A tyrosine stands out from a beta strand of the OmpA-like domain-containing protein from Variovorax, with aliphatic side chains and a glutamate for neighbours. This protein, or possibly one domain of it, is the target of a 91-residue minibinder. Every structure and every effect on binding described here comes from computation, not from experiment.

The target sequence is: MLVTYQLPCASMSTYESAGAQFDFERHAVALDAESRTRVAATVDLARTWCGFMVAIVSGHADPSEATSPGGLMELSVTRAAYVSQLLESFGMPRKRIYQEGKGAAQPSFQWSGRVEVDLKAEGRGKEGCSGFRVED

The starting binder is: SSQIEAFLASLPEDFEFTDDNADEVIDYIADFFGIDPDDIFVIDDGDEVALLFRAIDPDTGDVYYVLLLFRDNRLVFLFALPSGSRRRRRR

Predicted structure:
Amino acid sequence: MLVTYQLPCASMSTYESAGAQFDFERHAVALDAESRTRVAATVDLARTWCGFMVAIVSGHADPSEATSPGGLMELSVTRAAYVSQLLESFGMPRKRIYQEGKGAAQPSFQWSGRVEVDLKAEGRGKEGCSGFRVED
Amino acid sequence: SSQIEAFLASLPEDFEFTDDNADEVIDYIADFFGIDPDDIFVIDDGDEVALLFRAIDPDTGDVYYVLLLFRDNRLVFLFALPSGSRRRRRR
């Protein structure tokens, strides 16, 4: 759910948000080729947006993947870093990527070992764009 | 949320973010939201500066993200969103 506060000195902007999820095999810290293609598609989606953009990359582990909270945190951090590097390798500027691990604190319904990528942009359509530009 | 509304109400009328006051603004935000100033993520692309951080809603205890966007040294946009995953369309 998005909550946006309008401020006195700016007109209301169009806000764009999209999410993607990438599941990891048990104990894995890398994605298969199909999932990596979907990471590239996520960057391609970001290229179609105008305005300010940031990617929030949240790593997660399933409770079954380690016996300690520290091990779950380390796995989640590693997964977030891996996806963040993929995003960068596909052209997303590193400074627009915020990453964190959440260990097993936010379980999903069946399997929790995943990375979630949330793209946030202030969009005004392509004619009035400002914000990040992906280098050719 | 009431925390965000209180933050906005606490700001001076001509609140600015500049190279000269950046540390003071970051410290103010960190103090208001009860976070470590080193945990505020700074995105600076010349024309715009954004600050991204996690806050705790004092009413619910839930963690949420706050994004502050400054354009021409003025705060033009505040974005608050939950930090957890939701809606995978099975329910």

The tyrosine is target Tyr98, and binder Phe41, Leu52 and Tyr65 gather around it. Nearby, binder Arg54 forms a salt bridge with target Glu100. The binder's fourth strand makes backbone hydrogen bonds through Leu78 and Ala80 to target Tyr5 and Val3. Each mutant is made from, and compared with, the best design so far, called the incumbent.

Tryptophan in place of Ile43, threonine in place of Leu78 and arginine in place of Ser85 are together predicted to be tolerated. On the first strand, Trp43 trades target Val54 for Lys95. Thr78 gives up the backbone bond and packing with target Tyr5 and meets Leu7, while loop residue 85 still only grazes target Glu116. The pose moves, gains may offset losses, and the starting design stays.

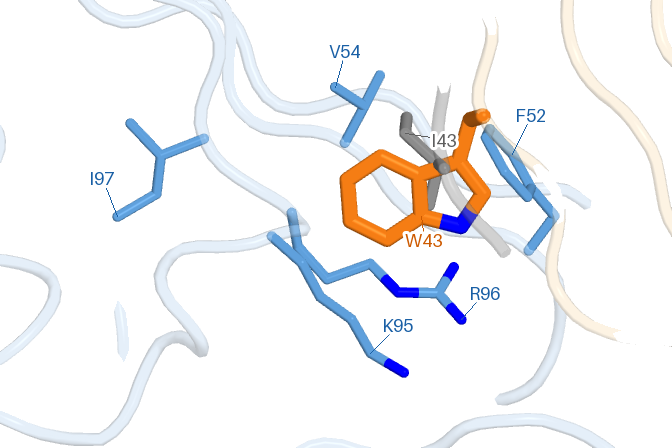
Tryptophan in place of Ile43 near target Phe52, Lys95 and Arg96, with the old side chain gray, the new one orange and target residues blue. The close-ups each come from a single predicted structure, whose polar contacts are dashed; the text counts only contacts that most of the models share.

Tryptophan in place of Phe77, on the fourth strand, is expected to leave affinity about unchanged. In a shifted pose, the larger ring leaves target Thr4 for Met12 and Glu122, hydrogen bonding to the latter. The exchange seems even and is not adopted.

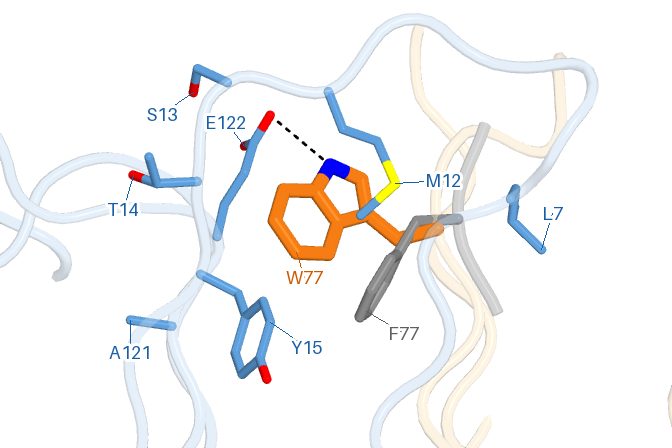
Tryptophan in place of Phe77, with target Met12, Tyr15 and Glu122.

Alanine in place of Glu48, on the second strand, comes out level in the prediction. It removes a negative charge close to target Glu122, but the binder shifts and its Ile43, Ala50 and Leu69 lose target Phe52. Any relief from repulsion brings no net benefit, so Glu48 remains.

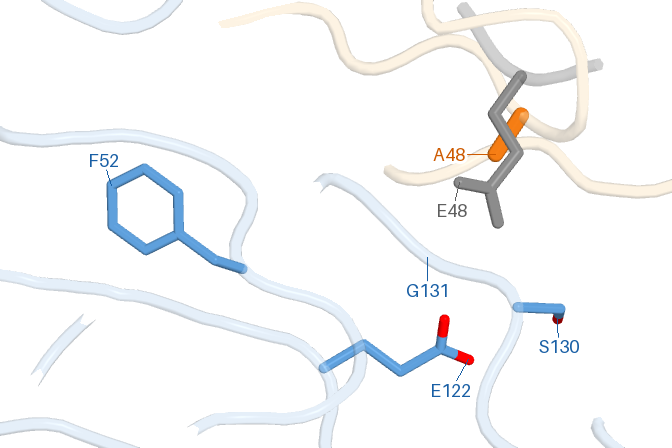
Alanine in place of Glu48, with target Phe52 and Glu122.

Glutamine in place of Leu81, on the fourth strand, is expected to enhance affinity. Leucine merely rests against target Lys120, whereas the amide hydrogen bonds to both Lys120 and Asp118. Able to donate and accept hydrogen bonds, it plausibly suits this charged pair. The binder also resettles, leaving target Phe52 and bringing its Leu67 onto target Met53. This mutant becomes the incumbent.

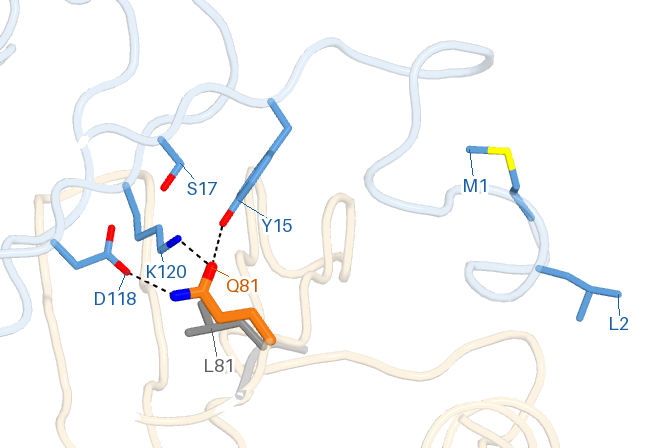
Glutamine in place of Leu81, with target Asp118 and Lys120.

Arginine in place of Phe41, on the first strand, is predicted to be damaging. The ring lies against target Lys95, Ile97 and Tyr98. Arginine keeps Lys95 and hydrogen bonds to the target backbone at Arg94, Lys95 and Ile97, but forfeits the packing on Ile97 and Tyr98. Polar bonds apparently cannot repay that loss.

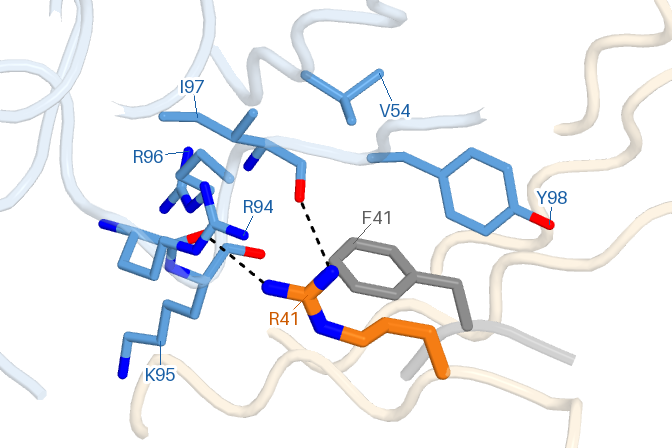
Arginine in place of Phe41, with target Lys95, Ile97 and Tyr98.

Glutamate in place of Gln81 is predicted to be tolerated, without displacing the incumbent. It forms a salt bridge with target Lys120 and a hydrogen bond to Tyr15, but brings its charge close to Asp118. Attraction and repulsion may roughly cancel, leaving it on a par with the neutral amide.

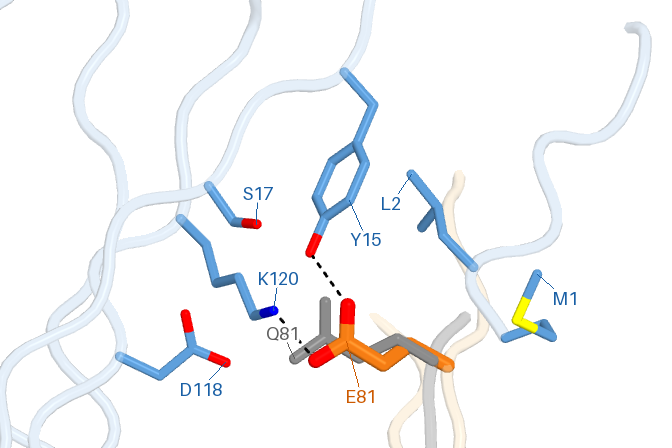
Glutamate in place of Gln81, with target Tyr15, Asp118 and Lys120.

Lysine in place of Arg54, on the second strand, comes out ahead in the prediction. Both side chains lie against target Glu100 and form a salt bridge with it, so the contacts do not explain the gain. Lys54 joins Gln81 in the incumbent.

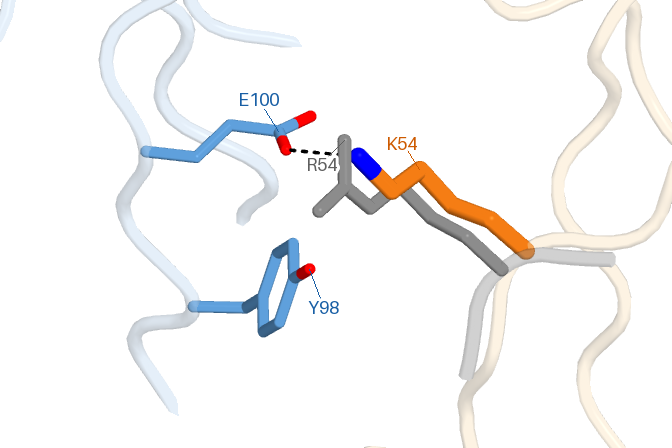
Lysine in place of Arg54, with target Tyr98 and Glu100.

Proline in place of Glu13, glutamate in place of Asp44 and phenylalanine in place of Leu67 are jointly predicted to stabilize the complex. Loop residue 13 has no lasting target contact in either form, and residue 44 only brushes target Lys95. On the third strand, Phe67 covers target Met53 and Val54 as leucine did, perhaps more fully, while binder Asp45 gains packing with target Lys95, Arg96 and Phe132. No single change can be credited, and all three are carried forward.

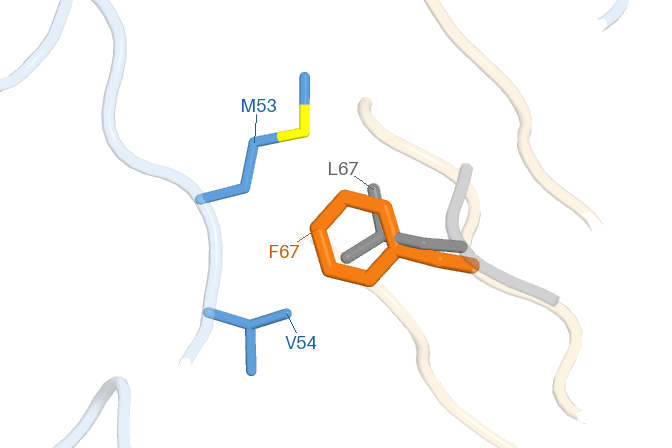
Phenylalanine in place of Leu67, with target Met53 and Val54.

Tryptophan in place of Leu75, tryptophan in place of Phe77 and alanine in place of Pro82, all on the fourth strand, are expected to reduce affinity sharply. Trp75 keeps target Leu7, but Ala82 nearly loses Met1. Phe77 now nestles among target Thr4, Met12, Tyr15 and Met53, and Trp77 retains only Tyr15 of these, meeting Gln6 and Glu122 as the pose shifts. Since Trp77 alone was tolerated in the starting design, the fault may lie with its companions or its new setting.

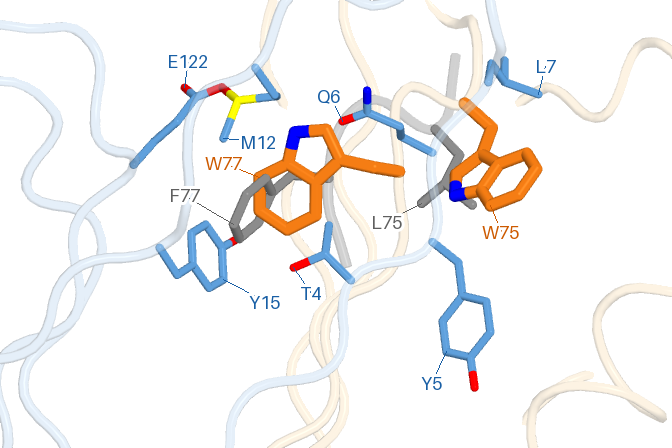
Tryptophan in place of both Leu75 and Phe77, with target Leu7, Met12 and Tyr15.

Leucine in place of Ile26, in the second helix, comes out behind in the prediction. Neither residue makes steady contact with the target, yet the salt bridge that the incumbent now has between its Glu48 and target Arg96 disappears. An indirect effect through the binder's own packing is possible.

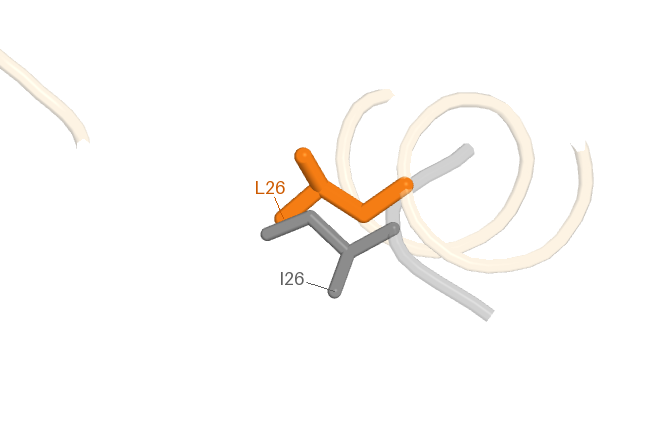
Leucine in place of Ile26, with no target residue close enough to be drawn.

Serine in place of Glu48 is predicted to be severely damaging. The salt bridge to target Arg96 goes, and the binder slides toward target Phe52, its Phe67 leaving Met53. Alanine was tolerated here before that bridge existed, which suggests that the glutamate earns its place only when paired with the arginine.

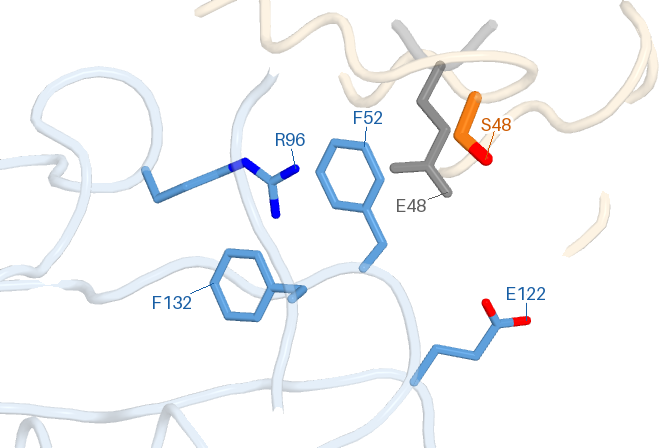
Serine in place of Glu48, with target Phe52, Arg96 and Glu122.

Arginine in place of Phe41, isoleucine in place of Val76 and glycine in place of Ala80 are predicted to destabilize the complex. Arg41 holds target Tyr98 but loses Ile97, and Ile76 remains peripheral. Gly80 lacks the backbone bond to target Val3 in the altered pose, possibly because flexible glycine favors strands poorly. Arg41 was unfavorable alone, so the cost of the other changes is uncertain.

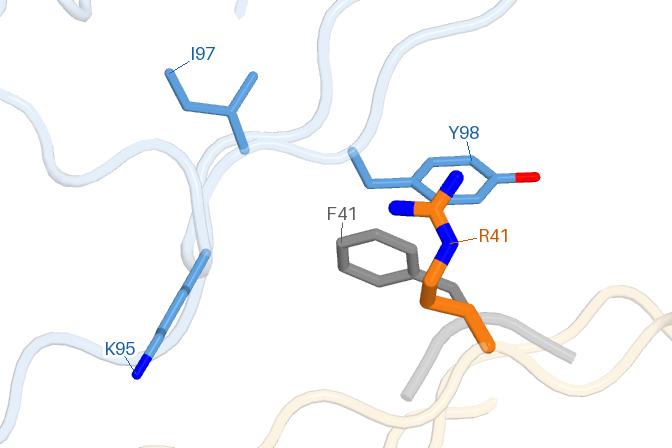
Arginine in place of Phe41, with target Ile97 and Tyr98.

With tyrosine in place of Glu44, asparagine in place of Glu48 and phenylalanine in place of Arg86, the mutant falls far behind in the prediction. Tyr44 gains a backbone hydrogen bond to target Lys95, but Asn48 loses the bridge to Arg96. In the binder's tail, Phe86 abandons arginine's salt bridge with target Glu116 and hydrogen bond to Gln21. The missing charge pairs are likely causes, though their shares cannot be separated.

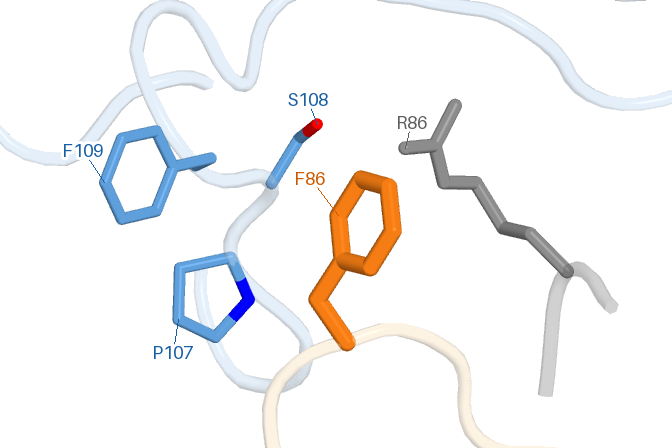
Phenylalanine in place of Arg86 near target Pro107, Ser108 and Phe109, with the old binder laid onto the new pose.

Tyrosine in place of Phe79, on the fourth strand, is expected to reduce affinity greatly. The ring keeps target Lys120 but exchanges Leu2 for Thr4 and Tyr15, and farther off binder Ile43 and Glu48 lose target Arg96. The added hydroxyl finds no hydrogen-bonding partner on the target and may force the ring to move.

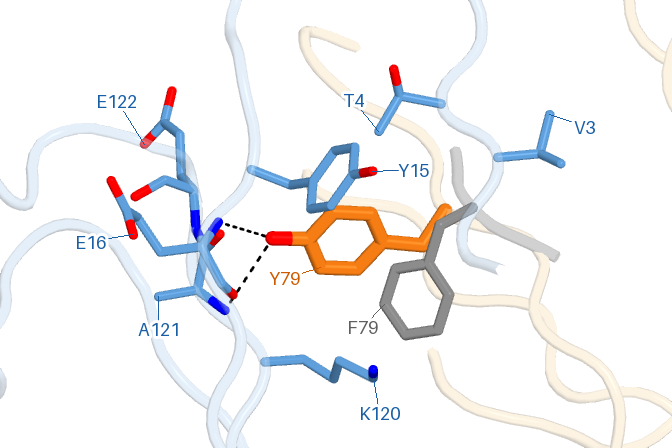
Tyrosine in place of Phe79, with target Thr4, Tyr15 and Lys120.

Tryptophan in place of Leu69, on the third strand, is predicted to destabilize the complex markedly. Leucine scarcely reaches target Glu122, while the indole presses on both Glu122 and Phe52. Meanwhile binder Phe67 loses target Met53, and binder Glu48 its bridge to target Arg96. The added bulk seems to buy contact at the expense of better interactions.

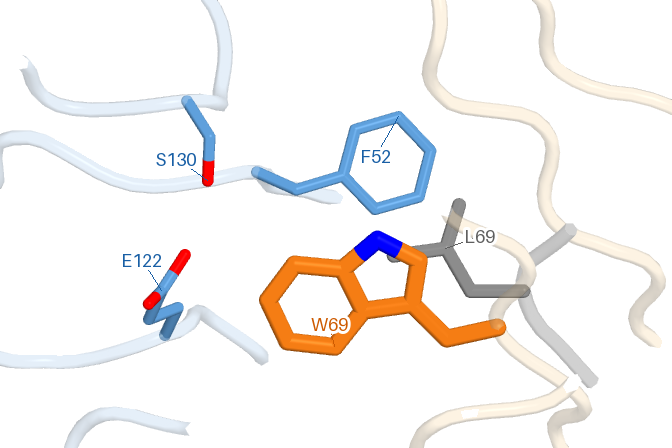
Tryptophan in place of Leu69, with target Phe52 and Glu122.

Leucine in place of Phe41 comes out far behind in the prediction. It touches target Tyr98 but no longer Ile97, and binder Asp45 and Glu48 lose contacts with target Lys95 and Arg96, respectively. Taken with the arginine result, this suggests that the position needs the breadth of a ring as well as hydrophobicity.

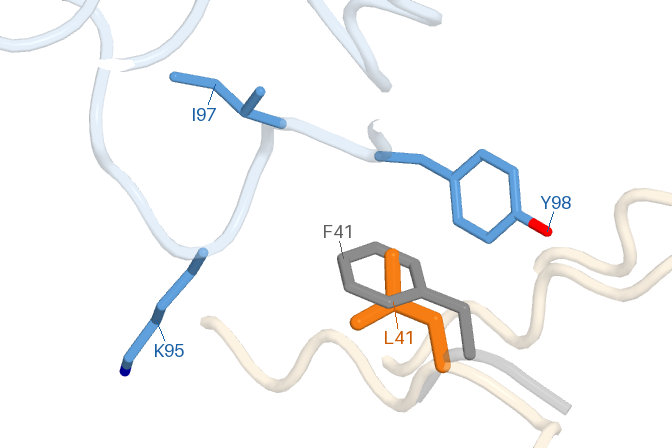
Leucine in place of Phe41, with target Ile97 and Tyr98.

Proline in place of Phe77 is predicted to be highly damaging. No reliable binding arrangement emerges, so new contacts cannot be described. Proline removes the ring that meets target Thr4, Met12, Tyr15 and Met53, and probably distorts the strand beside Leu78, which pairs with the target backbone.

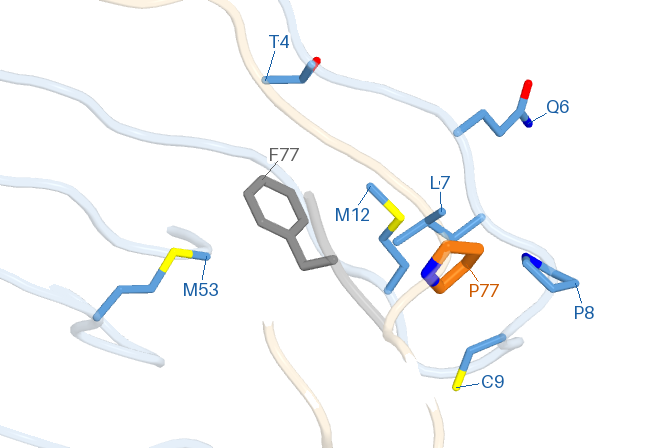
Proline in place of Phe77, laid onto the earlier design's pose, with target Thr4, Met12 and Met53.

Methionine in place of Phe67 is expected to reduce affinity steeply. The side chain leaves target Met53 and Val54 for Phe52, and as the binder shifts, its Ile43 loses target Arg96 and its Tyr65 stops packing on target Glu100. Leucine and phenylalanine both hold the Met53 and Val54 patch, so methionine may be too slender and flexible for it.

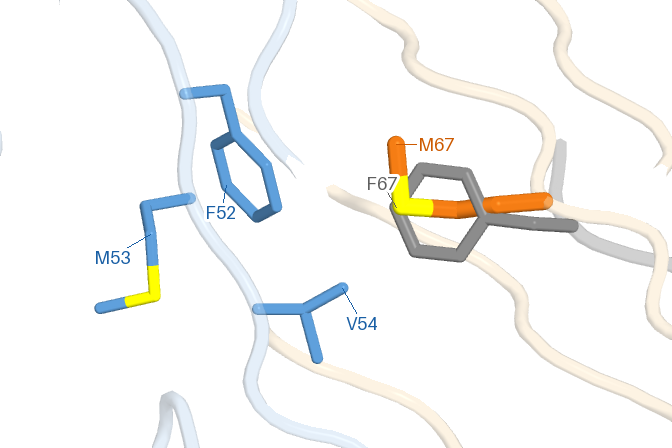
Methionine in place of Phe67, with target Phe52, Met53 and Val54.

The best design overall therefore carries Pro13, Glu44, Lys54, Phe67 and Gln81. It comes out far ahead of the starting binder in the prediction, with a confidently modelled interface.

Its sequence is: SSQIEAFLASLPPDFEFTDDNADEVIDYIADFFGIDPDDIFVIEDGDEVALLFKAIDPDTGDVYYVFLLFRDNRLVFLFAQPSGSRRRRRR

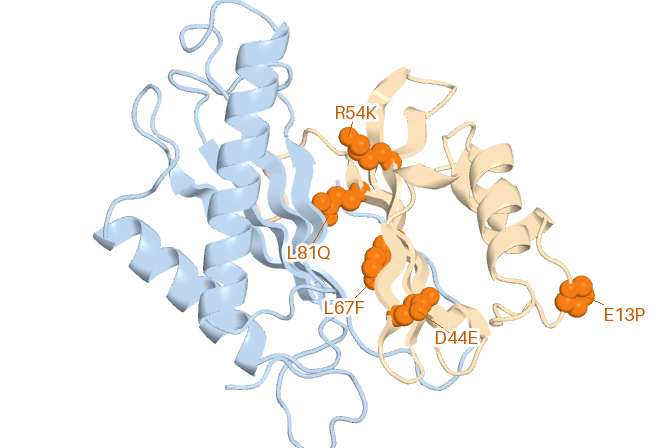
The whole final complex, with the target pale blue, the binder pale orange and side chains that differ from the start as orange spheres.

For this target, the predictions favor a binder strand paired with target Val3 and Tyr5, supported by well-fitted rings. They favor binder phenylalanines at position 41 against target Ile97 and Tyr98, at 67 against Met53 and Val54, at 77 among Thr4, Met12, Tyr15 and Met53, and at 79 against Leu2 and Lys120. Around these, they favor glutamine or glutamate at 81 facing target Asp118 and Lys120, lysine at 54 facing Glu100, and glutamate at 48 where it can reach Arg96. The best design also pairs its Asp45 with target Lys95 and Arg96, and its Arg86 with target Glu116, though neither binder residue is tested alone.

The predictions disfavor arginine or leucine at binder position 41, methionine at 67, tryptophan at 69, proline at 77 and tyrosine at 79. Even a conservative change away from the interface, as at Ile26, can carry a predicted cost. New contact with target Phe52 is a poor exchange in these models when it comes with loss of the hold on Met53 or Arg96.